How can a binder grip a patch of β-strands and loops where greasy side chains lie among charged and polar ones? It must cover the former without stripping the latter of water and leaving them unpaired. Here the target is 4-hydroxybenzoyl-CoA thioesterase from Verrucomicrobiota, and the binder is a nanobody, numbered sequentially.

Target: MEVSDRCRISTDIRVMYFDTDAGGVVHNIVYLRFIETARTLLAMNMGMSFEEIKRTQIHPVVVRTEIDYKRPAVLGDIVVVNGWLAETTPARFWVEFEIVRPSDSTLLVKCRQSLALVQMPAGKLIRLPEGFPENFVMPAA

Starting binder: EVQLVESGGGVVQPGGSLRLSCVASRILSGSDRMAWYRQTPGNQRDWLATILRFGKVVYADSVKGRFTVSRDNAKNTVYLQMNSLRPEDTALYYCRDSDDGYWGQGTLVTVSS

This is the structural model for those sequences.
Amino acid sequence: MEVSDRCRISTDIRVMYFDTDAGGVVHNIVYLRFIETARTLLAMNMGMSFEEIKRTQIHPVVVRTEIDYKRPAVLGDIVVVNGWLAETTPARFWVEFEIVRPSDSTLLVKCRQSLALVQMPAGKLIRLPEGFPENFVMPAA
Amino acid sequence: EVQLVESGGGVVQPGGSLRLSCVASRILSGSDRMAWYRQTPGNQRDWLATILRFGKVVYADSVKGRFTVSRDNAKNTVYLQMNSLRPEDTALYYCRDSDDGYWGQGTLVTVSS
């Protein structure tokens, strides 16, 4: 299945001391920070930059996270987070992530998140704009 | 039932180029992740590169800048383009499907004058 360049992202992360427990193994919560990094970059790639979110007051919000921890990352690992838009409905979209250690080609984590768009300050759920995801532009302020 | 077949090995002079292919007999589980390794006698297999989902490739430092991995999804084939070959690149080269742990049979590359 082909995912357009606009709707996918890949980013490298080095595992640091603050990511790990006393045994040098990444805490399960930390993988969600790696995923958030990738999700933020993906959103920017799709046209939801920090500036555009601030201008429009339309925020992507995670509604549900499903995560499988398959193998641990350890201190000093370089991992790659791949993220992509997997599915849309009129009101929600799903993003999938894989965290891989390339040096032994190991899949570490799989994750799937559903998101909604929320109009601030009211906090109101809104439908996905016309053209989402391929031709999406943030609406005028 | 899953088979990986490497090909394209041979004898080449130092500074030369060679392109290896890895063909899968069917779509592999986790087909978005394939890796290249090489092995000299008496040593462990050395990781060379991994091609990830959407075509991102990560290389070992020893081959970065000289080797390039690409994929043709329509043919279930992963390529290893080897440039600026050196005698120390002489080895048996393997591809691997990282999700299922299958190895190919290997293809021999000899770099010699």
């Amino acid at each position: 299945m082909e995912v357009s360049d606009r709707c996918r992202i890949s980013t490298d992360i080095r595992v640091m001391y603050f990511d790990t427990d006393a045994g040098g193994v990444v805490h399960n919560i930390v993988y969600l920070r790696f995923i958030e990094t990738a999700r933020t970059l993906l959103a920017m790639n799709m046209g939801m930059s920090f500036e555009e979110i601030k201008r429009t007051q339309i925020h992507p919000v995670v509604v549900r996270t499903e995560i499988d921890y398959k193998r641990p990352a350890v201190l000093g690992d370089i991992v790659v987070v791949n993220g992509w838009l997997a599915e849309t409905t009129p009101a929600r979209f799903w993003v999938e992530f894989e965290i891989v250690r390339p040096s032994d080609s190991t899949l570490l984590v799989k994750c799937r998140q559903s998101l909604a768009l929320v109009q601030m300050p009211a906090g109101k759920l809104i439908r996905l704009p016309e053209g989402f995801p391929e031709n999406f532009v943030m609406p005028a302020a | 039932e899953v088979q990986l077949v490497e090909s394209g090995g041979g004898v080449v002079q130092p500074g030369g180029s060679l392109r290896l292919s890895c063909v899968a007999s069917r779509i592999l589980s986790g087909s978005d992740r394939m890796a290249w390794y090489r092995q000299t006698p008496g040593n462990q297999r050395d990781w060379l590169a991994t091609i990830l989902r959407f075509g991102k490739v990560v290389y070992a430092d020893s081959v970065k800048g000289r080797f390039t991995v690409s994929r043709d999804n329509a043919k279930n084939t992963v390529y290893l383009q080897m440039n600026s070959l050196r005698p120390e690149d002489t080895a048996l080269y393997y591809c691997r499907d990282s999700d299922d742990g299958y190895w190919g049979q290997g293809t021999l590359v000899t770099v010699s004058s």

All structures and effects are computational: prediction, not an assay, decides each outcome. Each variant is made from and compared with the reference, the best design so far.

Problem. What is the binding outcome of F54M with V58T?

Solution. A large predicted reduction. In the binder's CDR2, Phe54 rests against target Val3, Arg8 and Trp84, and Val58 against target Pro102. The variant cannot be placed reliably. Losing a flat ring or making a nonpolar contact polar could each be responsible.

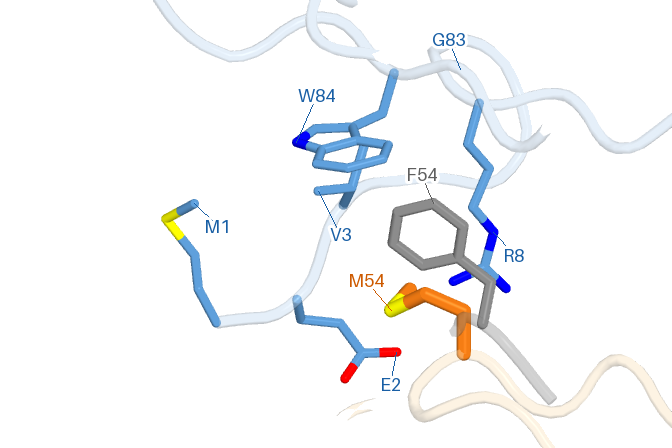
F54M near target Val3, Arg8 and Trp84, with the old side chain gray, the new one orange and target residues blue. Each close-up shows one of several predicted models, with close polar atoms joined by dashes; some don't hold up in repeat predictions, and the text doesn't count them.

Problem. Assess whether the R53V, K56Q variant is likely to gain or lose affinity.

Solution. It is predicted to lose a great deal. In CDR2, Arg53 pairs with target Glu98 and lies against Trp84, while Lys56 pairs with target Asp12 and touches Val80. Neutral replacements cannot form either salt bridge, which may be why no dependable binding mode emerges.

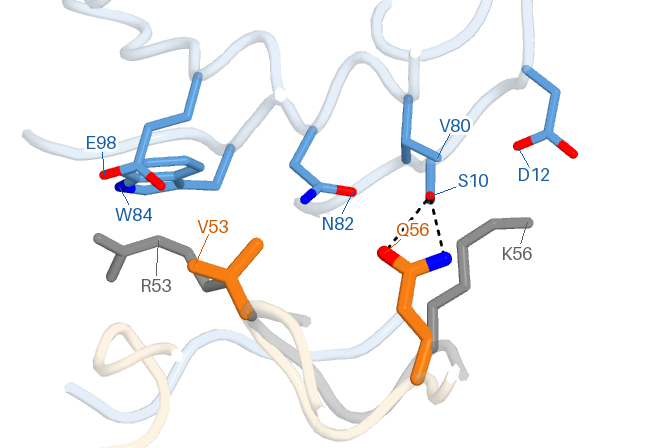
R53V and K56Q with target Asp12, Val80, Trp84 and Glu98.

Problem. What verdict would you give G30E?

Solution. Favourable: predicted binding goes up, and G30E joins the reference. Neither glycine nor glutamate holds a steady target contact from this CDR1 position. Binder Thr50 gains a hydrogen bond to target Ser105, but the contacts offer no direct explanation.

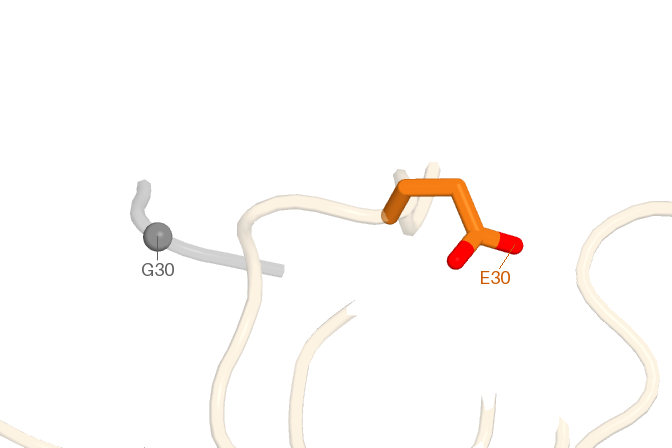
G30E, with no target residue near enough to draw.

Problem. Does the F54I variant outperform the reference?

Solution. No, it is predicted to underperform badly, with no trustworthy placement. Isoleucine keeps this CDR2 position hydrophobic, so greasiness alone seems insufficient. A broad aromatic face probably fits against target Arg8 and Trp84 better than a short, branched chain.

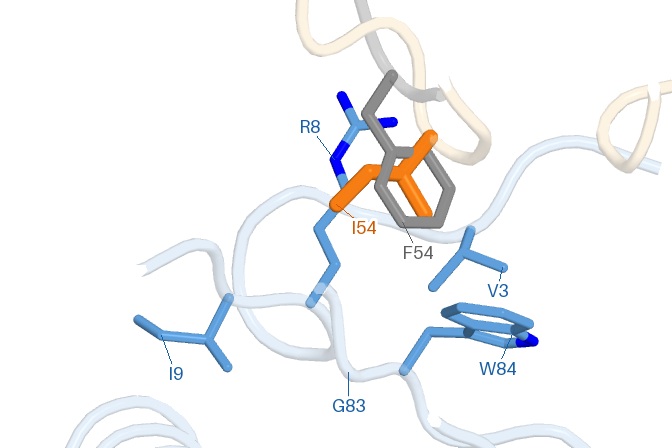
F54I with target Val3, Arg8 and Trp84.

Problem. Should we expect R53F with V58A to leave binding intact, or change it?

Solution. Expect a large change for the worse; the model finds no convincing complex. In CDR2, phenylalanine might still lie against target Trp84 but cannot replace the salt bridge to Glu98, and alanine offers target Pro102 less surface than valine. Either loss could matter.

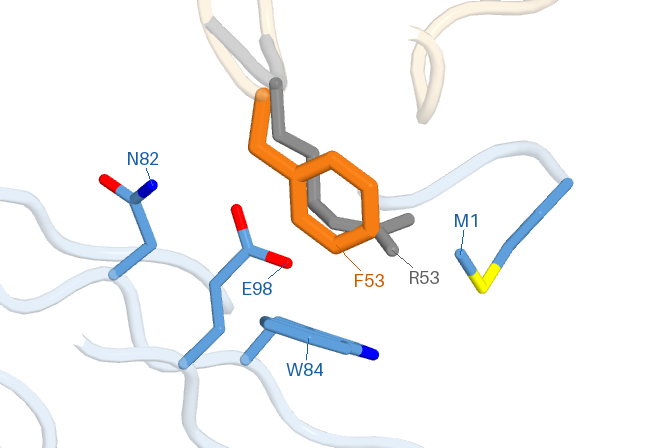
R53F with target Asn82, Trp84 and Glu98.

Problem. Do T50D and K56N make this binder stickier?

Solution. No, it is predicted to be far less sticky, and its position becomes uncertain. In CDR2, Thr50 hydrogen-bonds to target Ser105 and the backbone of Pro102. Aspartate may bury an unpaired charge there, while asparagine at binder position 56 gives up the salt bridge to target Asp12.

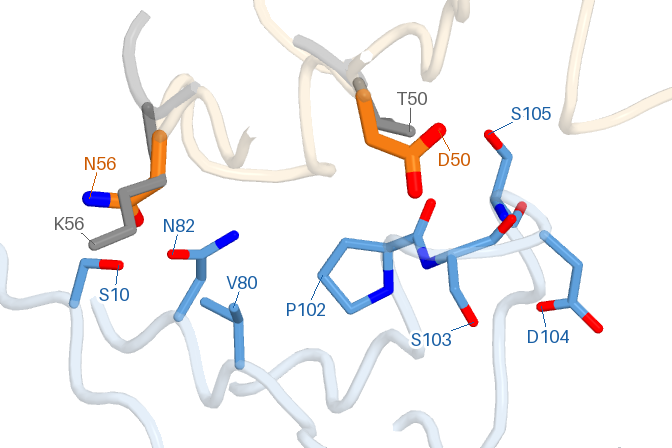
T50D and K56N with target Val80, Pro102 and Ser105.

Problem. What is the binding outcome of G55D with S98G?

Solution. A predicted improvement, and both substitutions are kept. Position 55 in CDR2 has no lasting target contact before or after. In CDR3, Ser98 leans on target Ser105, which glycine only grazes, and binder Phe54 loses contact with target Val3. These losses do not explain the gain, and neither substitution can be credited alone.

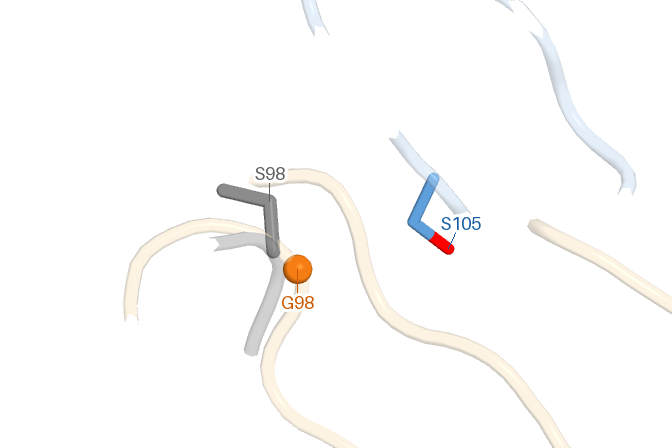
S98G beside target Ser105.

Problem. Assess whether the D99T, D100Y variant is likely to gain or lose affinity.

Solution. It is predicted to gain, and becomes the reference. Neither CDR3 position steadily engages the target in either form, but nearby binder Arg96 acquires a hydrogen bond to the backbone of target Asp104. Removing two negative charges may alter the loop's shape or its electrostatics; the new bond need not be the cause.

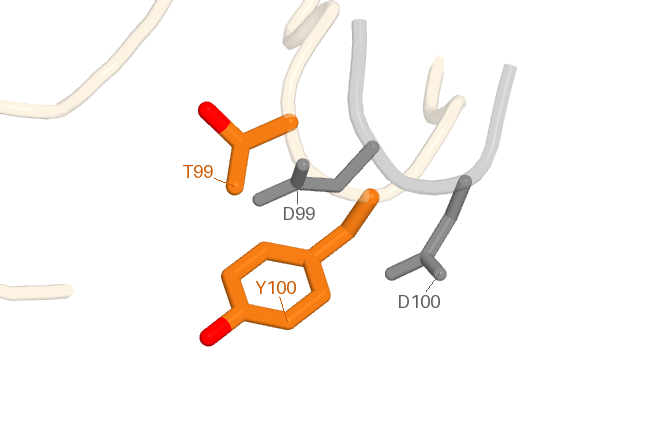
D99T and D100Y, with no target residue near enough to draw.

Problem. What verdict would you give K56R?

Solution. Neutral: predicted binding is flat, so lysine stays. Arginine at this CDR2 position preserves the salt bridge to target Asp12 and trades packing against target Ser10 and Val80 for a hydrogen bond to Ser10. Either long, positive side chain appears to serve.

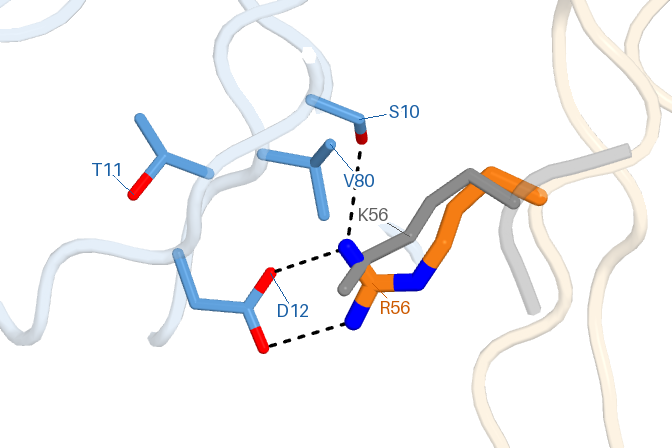
K56R with target Ser10, Asp12 and Val80.

Problem. Does the R96N variant outperform the reference?

Solution. No, they are predicted to perform alike, and arginine stays. Asparagine in CDR3 loses the hydrogen bond to the backbone of target Asp104 and merely brushes Ser105. That bond therefore seems to contribute little, perhaps because water can replace it.

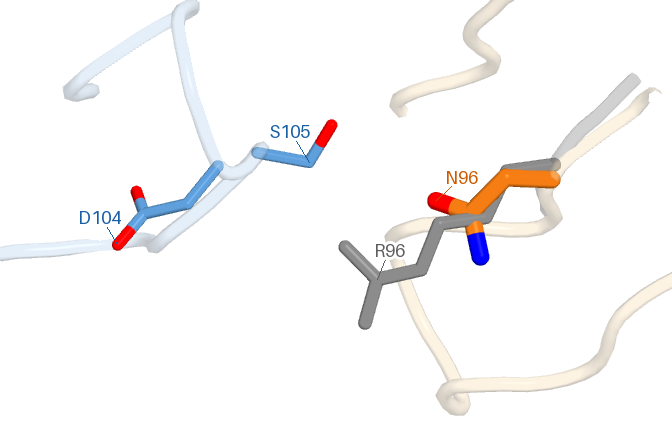
R96N with target Asp104 and Ser105.

Problem. Should we expect L52Y to leave binding intact, or change it?

Solution. Expect it to become much worse. Leu52 in CDR2 nestles against target Val80 and Val100, whereas the tyrosine variant has no reliable docked arrangement. A bulky ring tipped with a hydroxyl probably fits this small aliphatic patch poorly.

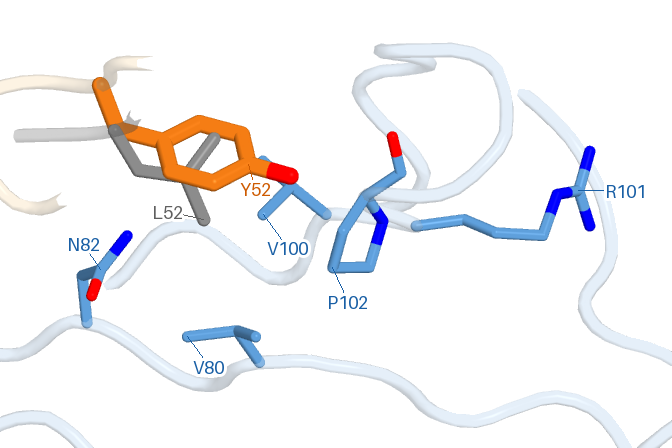
L52Y with target Val80, Val100 and Pro102.

Problem. Do G98S and T99D make this binder stickier?

Solution. No, restoring these original CDR3 residues makes it less sticky in the model. Binder Ser98 and Thr50 both gain hydrogen bonds to target Ser105, while binder position 99 still has no steady contact. However, framework Tyr37 and CDR3 Arg96 lose their bonds to the backbone of target Ser103 and Asp104, respectively. The binder may sit less well against this loop despite its new bonds.

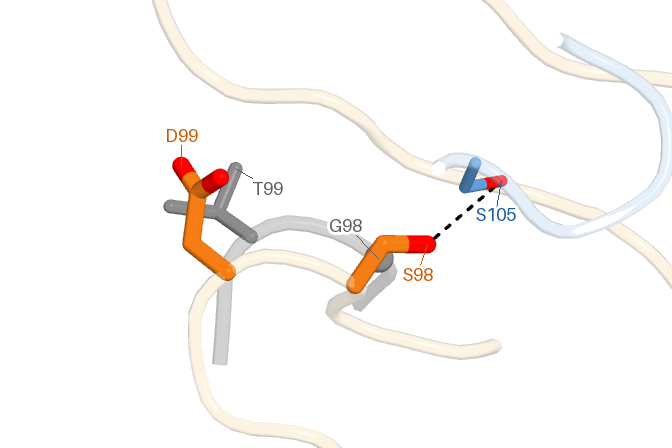
G98S and T99D with target Ser105.

Problem. What is the binding outcome of L52F with R96L?

Solution. A large predicted reduction. In CDR2, Phe52 keeps leucine's contacts with target Val80 and Val100 and adds Pro102. In CDR3, Leu96 loses the bond to target Asp104 and only skims Ser105. Given L52Y and R96N, the ring's bulk is the likelier cause, although this pair does not isolate it.

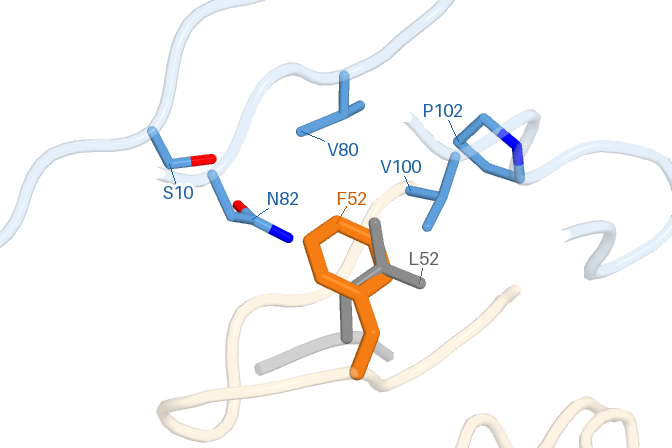
L52F with target Val80, Val100 and Pro102.

Problem. Assess whether the E30S, V57I variant is likely to gain or lose affinity.

Solution. Likely neither; predicted affinity holds, and the reference stands. These CDR1 and CDR2 positions make no persistent target contact before or after. The earlier benefit of G30E thus may not require a negative charge.

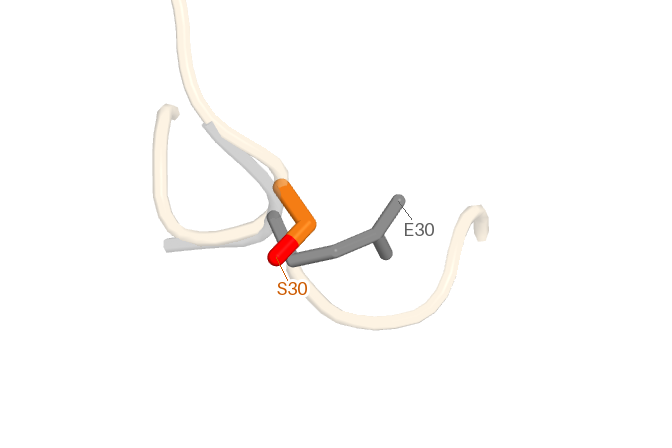
E30S, with no target residue near enough to draw.

Problem. What verdict would you give R96S?

Solution. Neutral: computed binding is about level, and the substitution is not kept. Serine at this CDR3 position has no steady target contact, again suggesting that arginine's bond to the backbone of target Asp104 is dispensable.

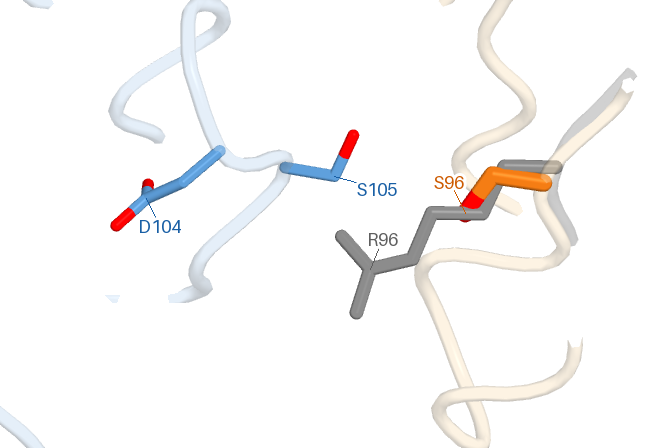
R96S with target Asp104 and Ser105.

The best design carries G30E, G55D, S98G, D99T and D100Y. Its interface is confidently modelled, and it is predicted to bind far better than the start.

Final binder: EVQLVESGGGVVQPGGSLRLSCVASRILSESDRMAWYRQTPGNQRDWLATILRFDKVVYADSVKGRFTVSRDNAKNTVYLQMNSLRPEDTALYYCRDGTYGYWGQGTLVTVSS

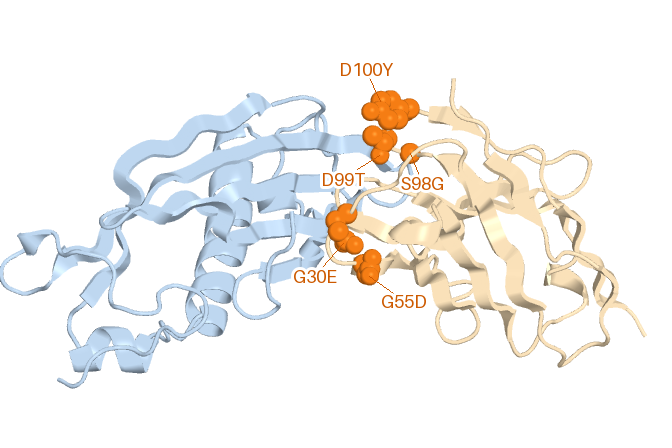
The final complex, with the target pale blue, the binder pale orange and side chains that differ from the start as orange spheres.

The predictions favor a binder whose CDR2 matches the target's mixed chemistry: Leu52 against the target's Val80 and Val100, an aromatic Phe54 against its Arg8 and Trp84, Arg53 opposite its Glu98, and lysine or arginine at 56 opposite its Asp12. Binder Thr50 and Val58 meet target Pro102, though replacing them, like removing either positive charge, is tested only in paired substitutions. Binder Arg33, Tyr37 and Trp47 also hold the target's loop, but are never varied.

The predicted gains come from positions with little or no target contact, and binder position 96 tolerates asparagine or serine. The predictions favor varying that periphery while avoiding rings at binder position 52, loss of the ring at 54, neutral residues at 53 and 56 and, more tentatively, a charge at 50 or a smaller or polar residue at 58.